Side-chain replacements in a minibinder against a UspA domain protein

The target is a UspA domain protein from Natrialbaceae: MQRALVVIDDTDAHRRLLTEAGQFARNGAAELVVFAWTTPEAAEDGNDAIEWVEEMEGTTFEDTDATAMTRQFAREFSDDALSGVDADVDVETEVVITPDDERDDAILSAADRQGCDHVFLVGQKRSPTGKAIFGNIAQRVLLNFDGPVTVMME

The starting minibinder is: SKLLKKKRPYFRWFRKRGVGEKVEGAELVTEEVREKIVEKLAEAETIEELKERGAEIVEELMEENGLSEQDASRYVLRQVIEEAEN

Predicted starting complex, target first:
């Protein structure tokens, strides 16, 4: 593992995933690319929220849009999750706007674009009736990524 | 689904930028009135709906609680951010 893509969301499972990836990448053993995404709907929603707050406060935010806010979230999330790793970890941030049903393709594309040789994902068991499988996103990445994939189950 | 429960990252971002922090006259709003305001805001499912509910509440705060338009606006934003992070 030299460069790993770590897919995040704002959950405890994703925090644990990133902490584990950080342990493997500690002290320059590897680089991490933290993959954060939002949907076009959520991005438009965020841009609308910015405009509303600017109007209500009578202010103007500079260099601010849904992408910038998602990147700041990713940086803060990473700082928090990696604070438990008592070592230096090299972290880059990848922010993507993608529909939910295209997120696995965006993960694969980002991994290829960033030269990642490893992908870290959270998997989720969906059914108490016994289908112990990954969600659609994890399954599609597992089938199509050319390299190791680490899956943390919730 | 309710907008303020979707854990949208922009609410946290607004808080860090001090949005709603400079409210004068917050003490003019009783806890009963505050609870009704939060309930009304929490029902919004879209930003558009949140804007509409916010505008109504600003008007009510001005007329019934004596806040300026600016302080009523900031009070609404404070409640939105606090509820989104709750």
């Amino acid at each position: 593992m030299q460069r790993a893509l770590v897919v995040i969301d704002d959950t405890d499972a994703h925090r644990r995933l990133l902490t584990e990836a950080g342990q493997f990448a500690r002290n320059g053993a590897a680089e991490l690319v933290v993959f954060a995404w939002t949907t076009p709907e959520a991005a438009e929603d965020g841009n609308d929220a910015i405009e509303w707050v600017e109007e209500m406060e009578g202010t103007t935010f500079e260099d601010t849009d849904a992408t910038a806010m998602t990147r700041q979230f990713a940086r803060e999330f990473s700082d928090d999750a990696l604070s438990g790793v008592d070592a230096d970890v090299d972290v880059e941030t990848e922010v993507v706007i993608t529909p939910d049903d295209e997120r696995d393709d965006a993960i694969l594309s980002a991994a290829d674009r960033q030269g990642c040789d490893h992908v870290f994902l959270v998997g989720q068991k969906r059914s108490p009736t016994g289908k112990a499988i990954f969600g659609n996103i994890a399954q599609r990445v597992l089938l199509n990524f050319d390299g190791p994939v680490t899956v943390m189950m919730e | 689904s309710k907008l303020l429960k979707k854990k949208r990252p922009y609410f946290r971002w607004f808080r860090k930028r001090g949005v709603g922090e400079k409210v004068e006259g917050a003490e003019l709003v009783t806890e009963e009135v505050r609870e009704k305001i939060v309930e009304k805001l929490a029902e919004a499912e879209t930003i558009e709906e949140l804007k509409e509910r916010g505008a109504e509440i600003v008007e009510e705060l001005m007329e019934e609680n004596g806040l300026s338009e600016q302080d009523a606006s900031r009070y609404v934003l404070r409640q939105v951010i606090e509820e989104a992070e709750n």

All structures and binding effects described here are computed predictions rather than measurements.

1. With L77I, predicted binding stays about where it was. In binder helix 4, isoleucine lies against the same target residues as leucine: Trp52, Val53, Met56 and Glu57. Either aliphatic shape seems to suit this largely hydrophobic patch. The starting design remains the template, the best design so far, on which each round builds.

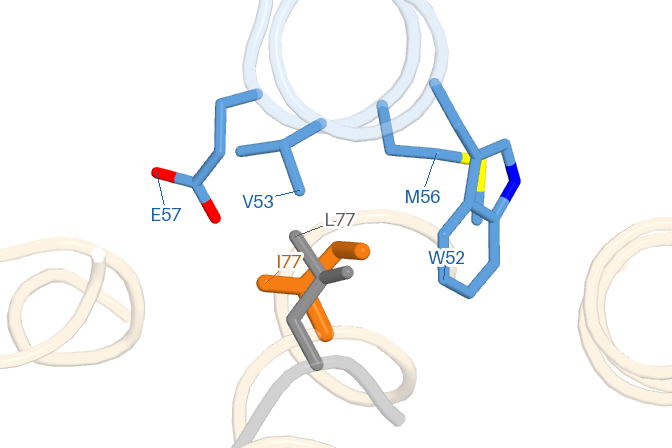
L77I, with the old side chain gray, the new one orange, and target Trp52, Val53, Met56 and Glu57 blue. In every panel, a dashed line is a polar contact in that particular model; the text counts only contacts that most of the models share.

2. Swapped into the template, K7Q+R12A boosts predicted binding, and both replacements are carried forward. In binder helix 1, Lys7 has no lasting partner, whereas Gln7 hydrogen-bonds to the target backbone at Ala42 and Gly46 and rests against Asp45. Ala12 gives up a salt bridge to target Asp10, but binder Arg8 switches there from Asp45, perhaps compensating.

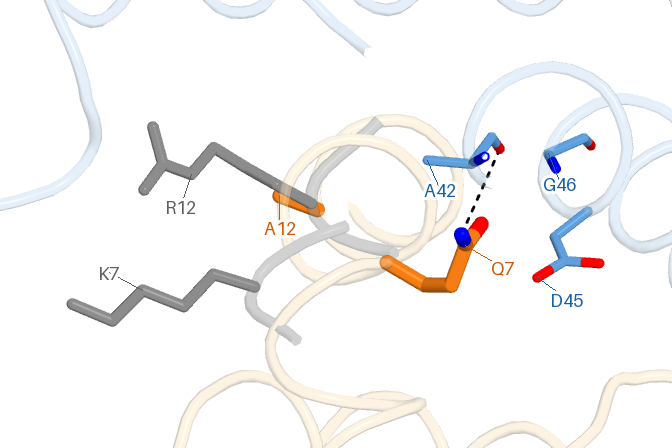
K7Q+R12A near target Ala42, Asp45 and Gly46, with the old binder laid onto the new pose.

3. Variant V76R+L77F is predicted to lower affinity sharply. Binder Val76 and Leu77 both cover target Trp52 and Met56, but the variant cannot be placed reliably, so its contacts are unknown. A charge and a bulky ring may together be too much for this patch.

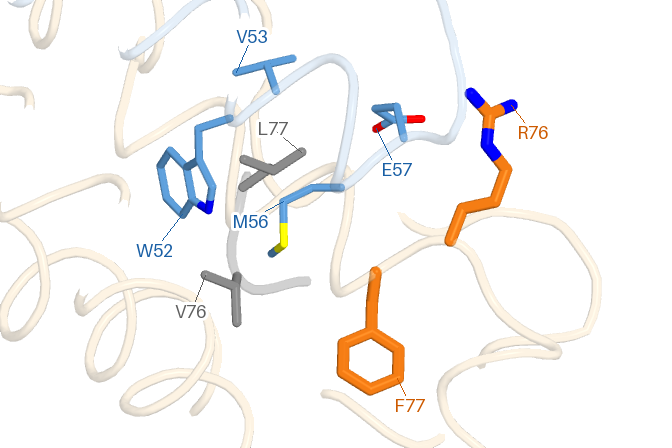
V76R+L77F laid onto the earlier design's pose, beside target Trp52, Val53, Met56 and Glu57.

4. When it comes to P9I+R17Q, modelled binding gets better, and this becomes the template. Binder Pro9 touches only target Phe73, while Ile9 also reaches Thr70. Binder Gln17 settles against target Phe61, which arginine only grazes. Added packing or a more regular helix without proline could contribute, though neither replacement is tested alone.

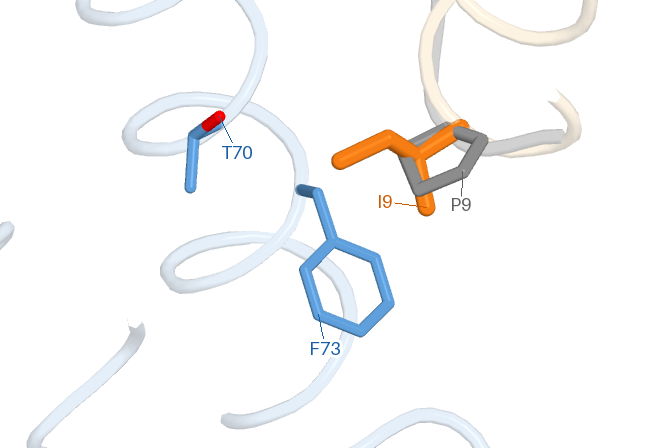
P9I beside target Thr70 and Phe73.

5. Introducing A12R strengthens predicted binding, and the replacement is kept. Binder Ala12 has no steady contact, and restoring arginine recovers the salt bridge to target Asp10. This suggests that the acidic site welcomes more positive charge, and that round 2 gains despite losing this arginine.

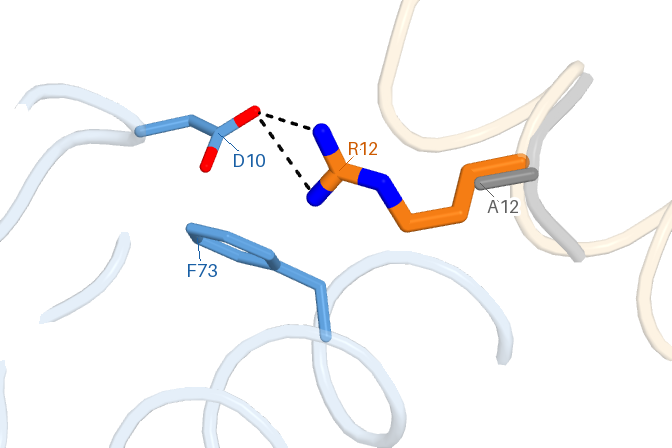
A12R near target Asp10 and Phe73.

6. Variant V19A+R74E is predicted to roughly preserve affinity, so the template stands. In the binder's loop, Ala19 keeps target Glu57 but loses valine's reach to Val53 and Phe61. Binder Glu74 puts a like charge beside Glu57 in place of a salt bridge. Both look costly, so these contacts may matter little.

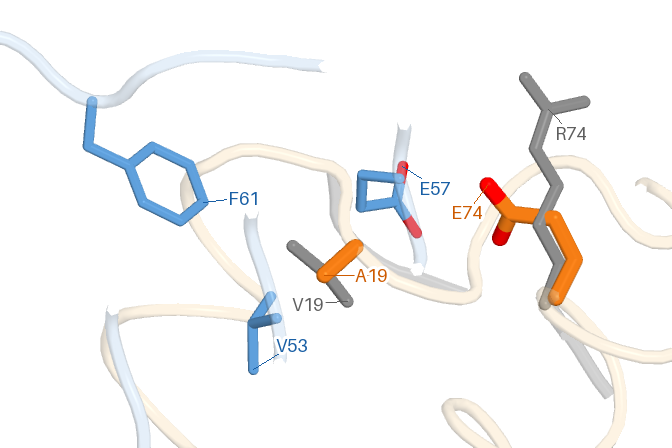
V19A+R74E near target Val53, Glu57 and Phe61.

7. With Q7F+R74V, computed binding gets much worse. Binder Phe7 lies against target Ala42 and Asp45 without glutamine's hydrogen bonds, and Val74 touches target Glu57 without arginine's salt bridge. Binder Tyr10 also loses its hydrogen bonds to target Thr38 and Thr70. The polar losses may add up, but neither replacement can be singled out.

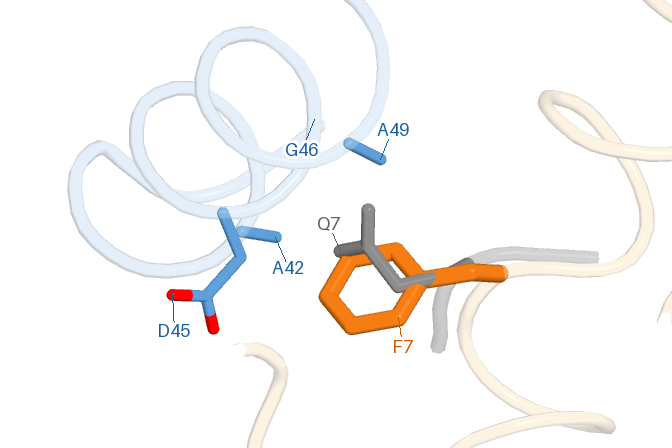
Q7F beside target Ala42, Asp45 and Gly46.

8. Placed in the template, I9R impairs predicted binding. Binder Arg9 keeps target Phe73, forms a salt bridge with Asp9 and hydrogen-bonds to the Trp37 backbone, but leaves Thr70. Binder Gln7 loses its contacts too. The new polar bonds may not repay the cost of taking a charged group out of water.

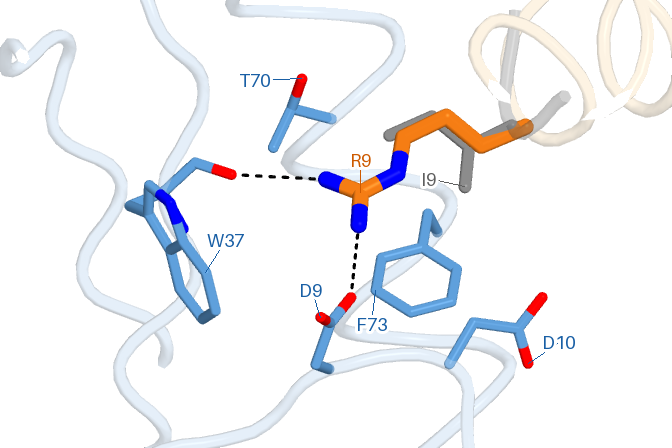
I9R among target Asp9, Trp37, Thr70 and Phe73.

9. Variant Y10I+W13M is modelled as affinity-lowering. Binder Ile10 meets target Ile50, Ala66 and Met69, but lacks tyrosine's hydrogen bonds to Thr38 and Thr70. Binder Met13 retains target Met69 and Gln72 and adds Phe73, while losing tryptophan's contacts with Phe61 and Thr64. Hydrophobic character alone apparently cannot substitute for the two aromatic residues.

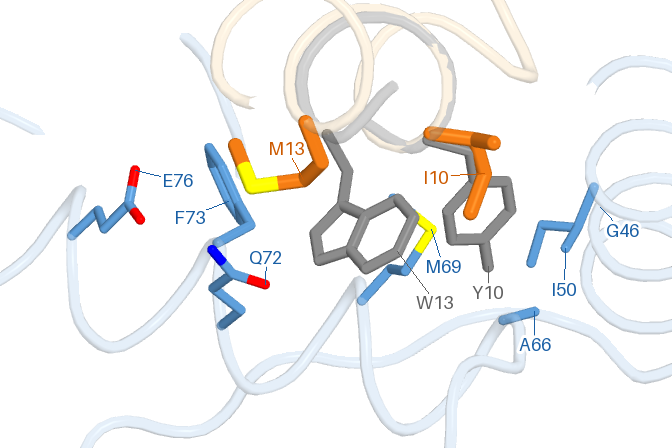
Y10I+W13M near target Ile50, Ala66, Met69, Gln72 and Phe73.

10. For W13M alone, predicted binding gets much worse. Methionine again misses target Phe61 and Thr64, though it reaches Glu76, and binder Tyr10 loses its threonine partners. Tryptophan's broad ring probably spans this surface as a thin chain cannot. The contacts do not establish why adding Y10I softens the loss.

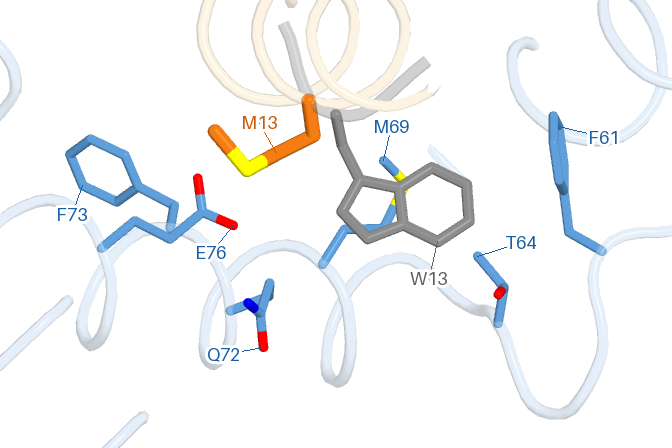
W13M among target Phe61, Thr64, Met69 and Gln72.

11. Swapped into the template, Y10T+G20K severely impairs modelled binding. Of tyrosine's target partners, binder Thr10 keeps only Met69. In the loop, Lys20 merely brushes target Glu57, to which the glycine backbone hydrogen-bonds. An underfilled tyrosine site, a less adaptable loop, or both could be responsible.

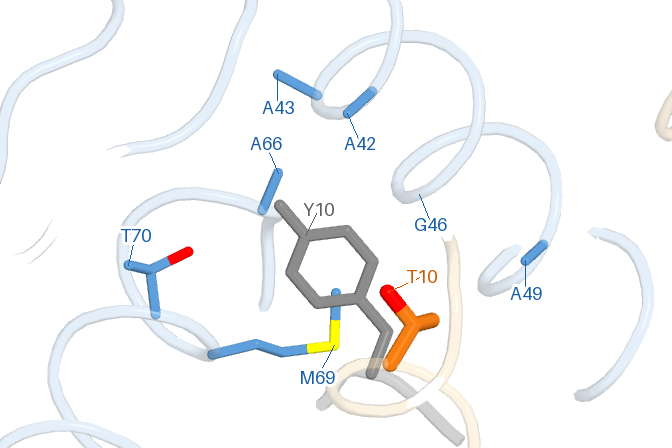
Y10T near target Gly46, Ala66, Met69 and Thr70.

12. Variant Q7L is expected to leave affinity about level and is not adopted. Leucine stays against target Asp45 but cannot make glutamine's bonds to the target backbone. Binder Lys6 gains a salt bridge to Asp45, and binder Tyr10 bonds to the backbone of target Ala42, possibly making up the difference.

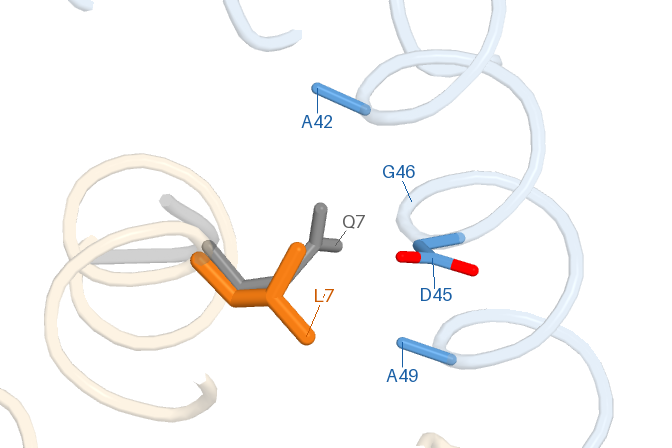
Q7L beside target Ala42, Asp45 and Gly46.

13. As for Q7Y, predicted binding hardly moves, and the template stays. Binder Tyr7 contacts target Ala42 and hydrogen-bonds to Asp45, replacing glutamine's backbone bonds. Binder Tyr10 loses its bonds to target Thr38 and Thr70. Neither that loss nor a ring at position 7 therefore seems enough to explain round 7.

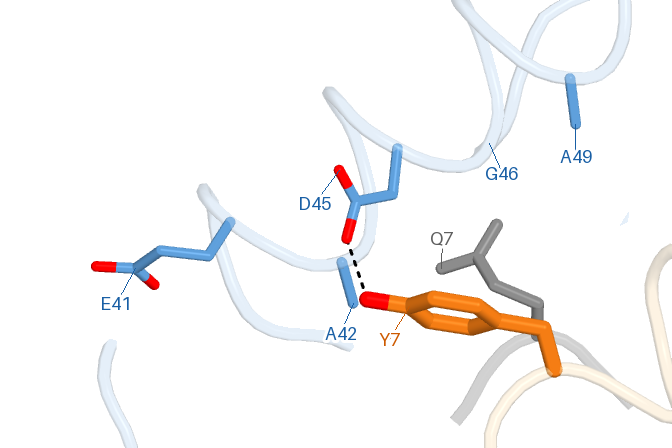
Q7Y beside target Glu41, Ala42, Asp45 and Gly46.

14. Introducing I9W+K51L greatly weakens computed binding. Binder Trp9 holds target Phe73 but loses Thr70, while Leu51 in helix 3 leans on target Trp52 as lysine does. Binder Gln7 and Tyr10 also shed hydrogen bonds. Tryptophan may be too bulky here, although K51L could share the cost.

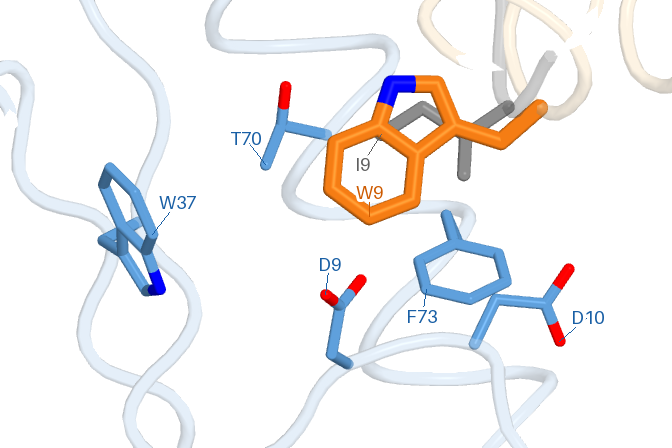
I9W among target Asp9, Trp37, Thr70 and Phe73.

15. Variant F11I is predicted to be strongly affinity-lowering. Binder Phe11 rests against target Trp52, whereas isoleucine finds no stable partner, and the contacts of binder Gln7 and Tyr10 rearrange. Because this replacement stands alone, it suggests that the ring's reach and flat face matter more than its modest contact implies.

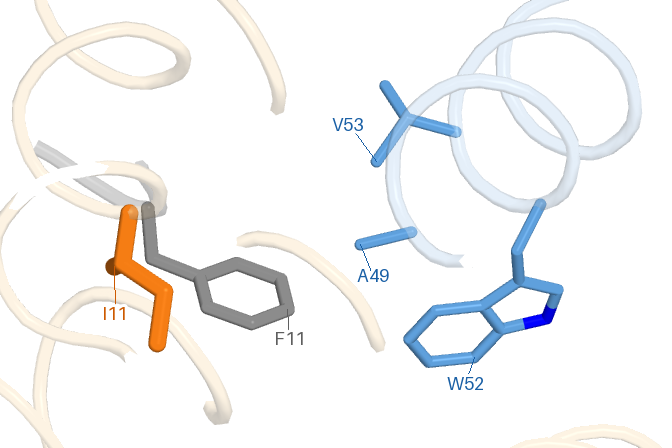
F11I near target Ala49, Trp52 and Val53.

16. With F14W+R74E, modelled binding gets far worse. Binder Trp14 keeps most of phenylalanine's partners but loses target Ala49, and binder Trp13, Gln17 and Val19 all leave target Phe61. Binder Glu74 again trades a salt bridge for a like charge beside target Glu57. Since round 6 tolerates R74E, crowding by tryptophan is plausible, though not isolated.

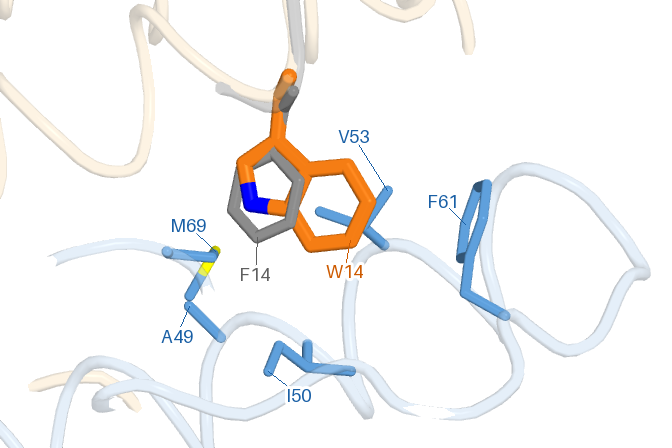
F14W among target Ala49, Ile50, Val53, Phe61 and Met69.

17. Placed in the template, Y10S+W13V sharply reduces predicted binding. Binder Ser10 retains only target Met69, and Val13 only target Met69 and Gln72. Binder Ile9 also slips off target Thr70. These short side chains probably leave bare much of the surface that the rings cover.

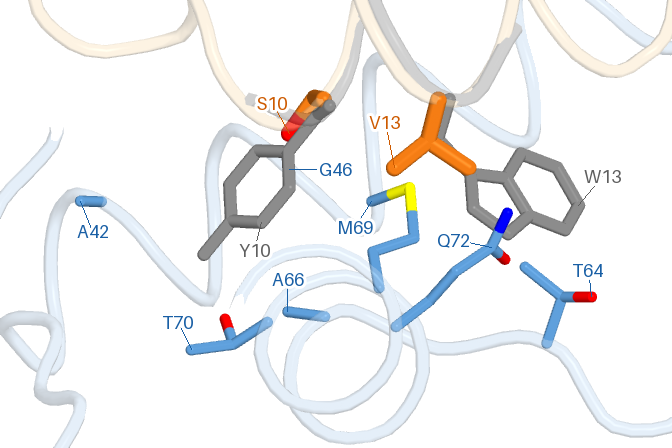
Y10S+W13V near target Thr64, Ala66, Met69, Thr70 and Gln72.

18. Variant I9F+W13F is computed to lower affinity. Binder Phe9 adds target Met69 to isoleucine's partners, while Phe13 keeps all of tryptophan's except target Phe61. Every replacement tried at position 13 loses that contact, which hints that it matters, but I9F may contribute here too.

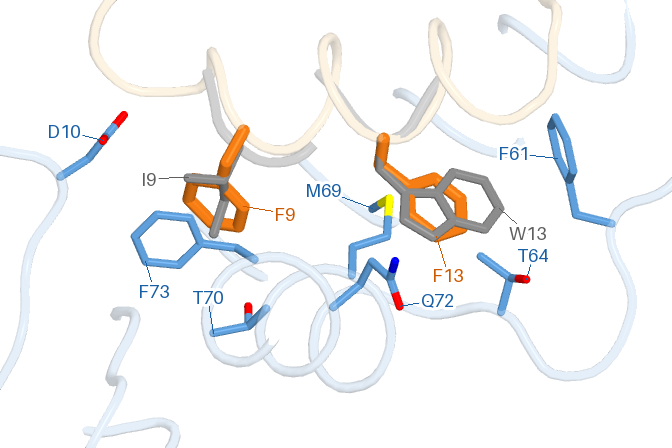
I9F+W13F near target Phe61, Met69, Thr70 and Phe73.

19. When it comes to L3V, predicted binding stays about the same, and the replacement is not kept. Near the binder's amino terminus, leucine and valine both only skim target Asp45. Hydrogen bonds shift around binder Gln7 and Tyr10, but position 3 appears peripheral.

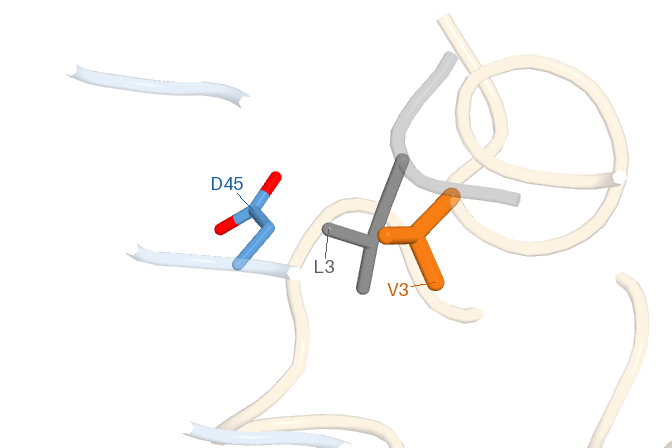
L3V near target Asp45.

The best design overall is the template from round 5, which is predicted to bind far better than the start. Its net change is K7Q+P9I+R17Q, since Arg12 is removed and then restored.

Its sequence is: SKLLKKQRIYFRWFRKQGVGEKVEGAELVTEEVREKIVEKLAEAETIEELKERGAEIVEELMEENGLSEQDASRYVLRQVIEEAEN

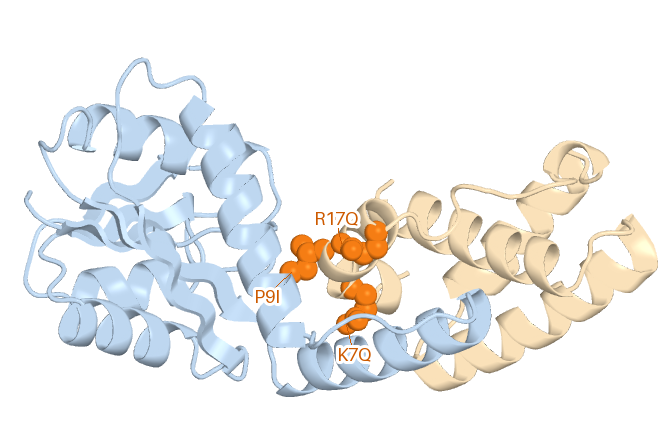
The final complex, with the target pale blue, the binder pale orange, and side chains that differ from the start as orange spheres.

Against this target, the predictions favor an aromatic face on binder helix 1. Tyr10 fits among target Gly46, Ala66 and Met69, Phe11 meets target Trp52, Trp13 spans target Phe61, Thr64, Met69 and Gln72, and Phe14 covers the patch around target Ile50 and Val53. Single replacements support Phe11 and Trp13, while the case for Tyr10 and Phe14 rests on pairs.

Around that face, the predictions favor a medium-sized hydrophobic residue such as isoleucine at binder position 9, arginine at 12 facing target Asp10, and aliphatic residues at 76 and 77 over target Trp52 and Met56. Binder position 7 accepts glutamine, leucine or tyrosine, and glutamine is compatible with position 17. The predictions argue against shrinking the aromatic residues or putting arginine at 9 and, more tentatively, against extra bulk at 9 or 14 and combined charge and bulk at 76 and 77.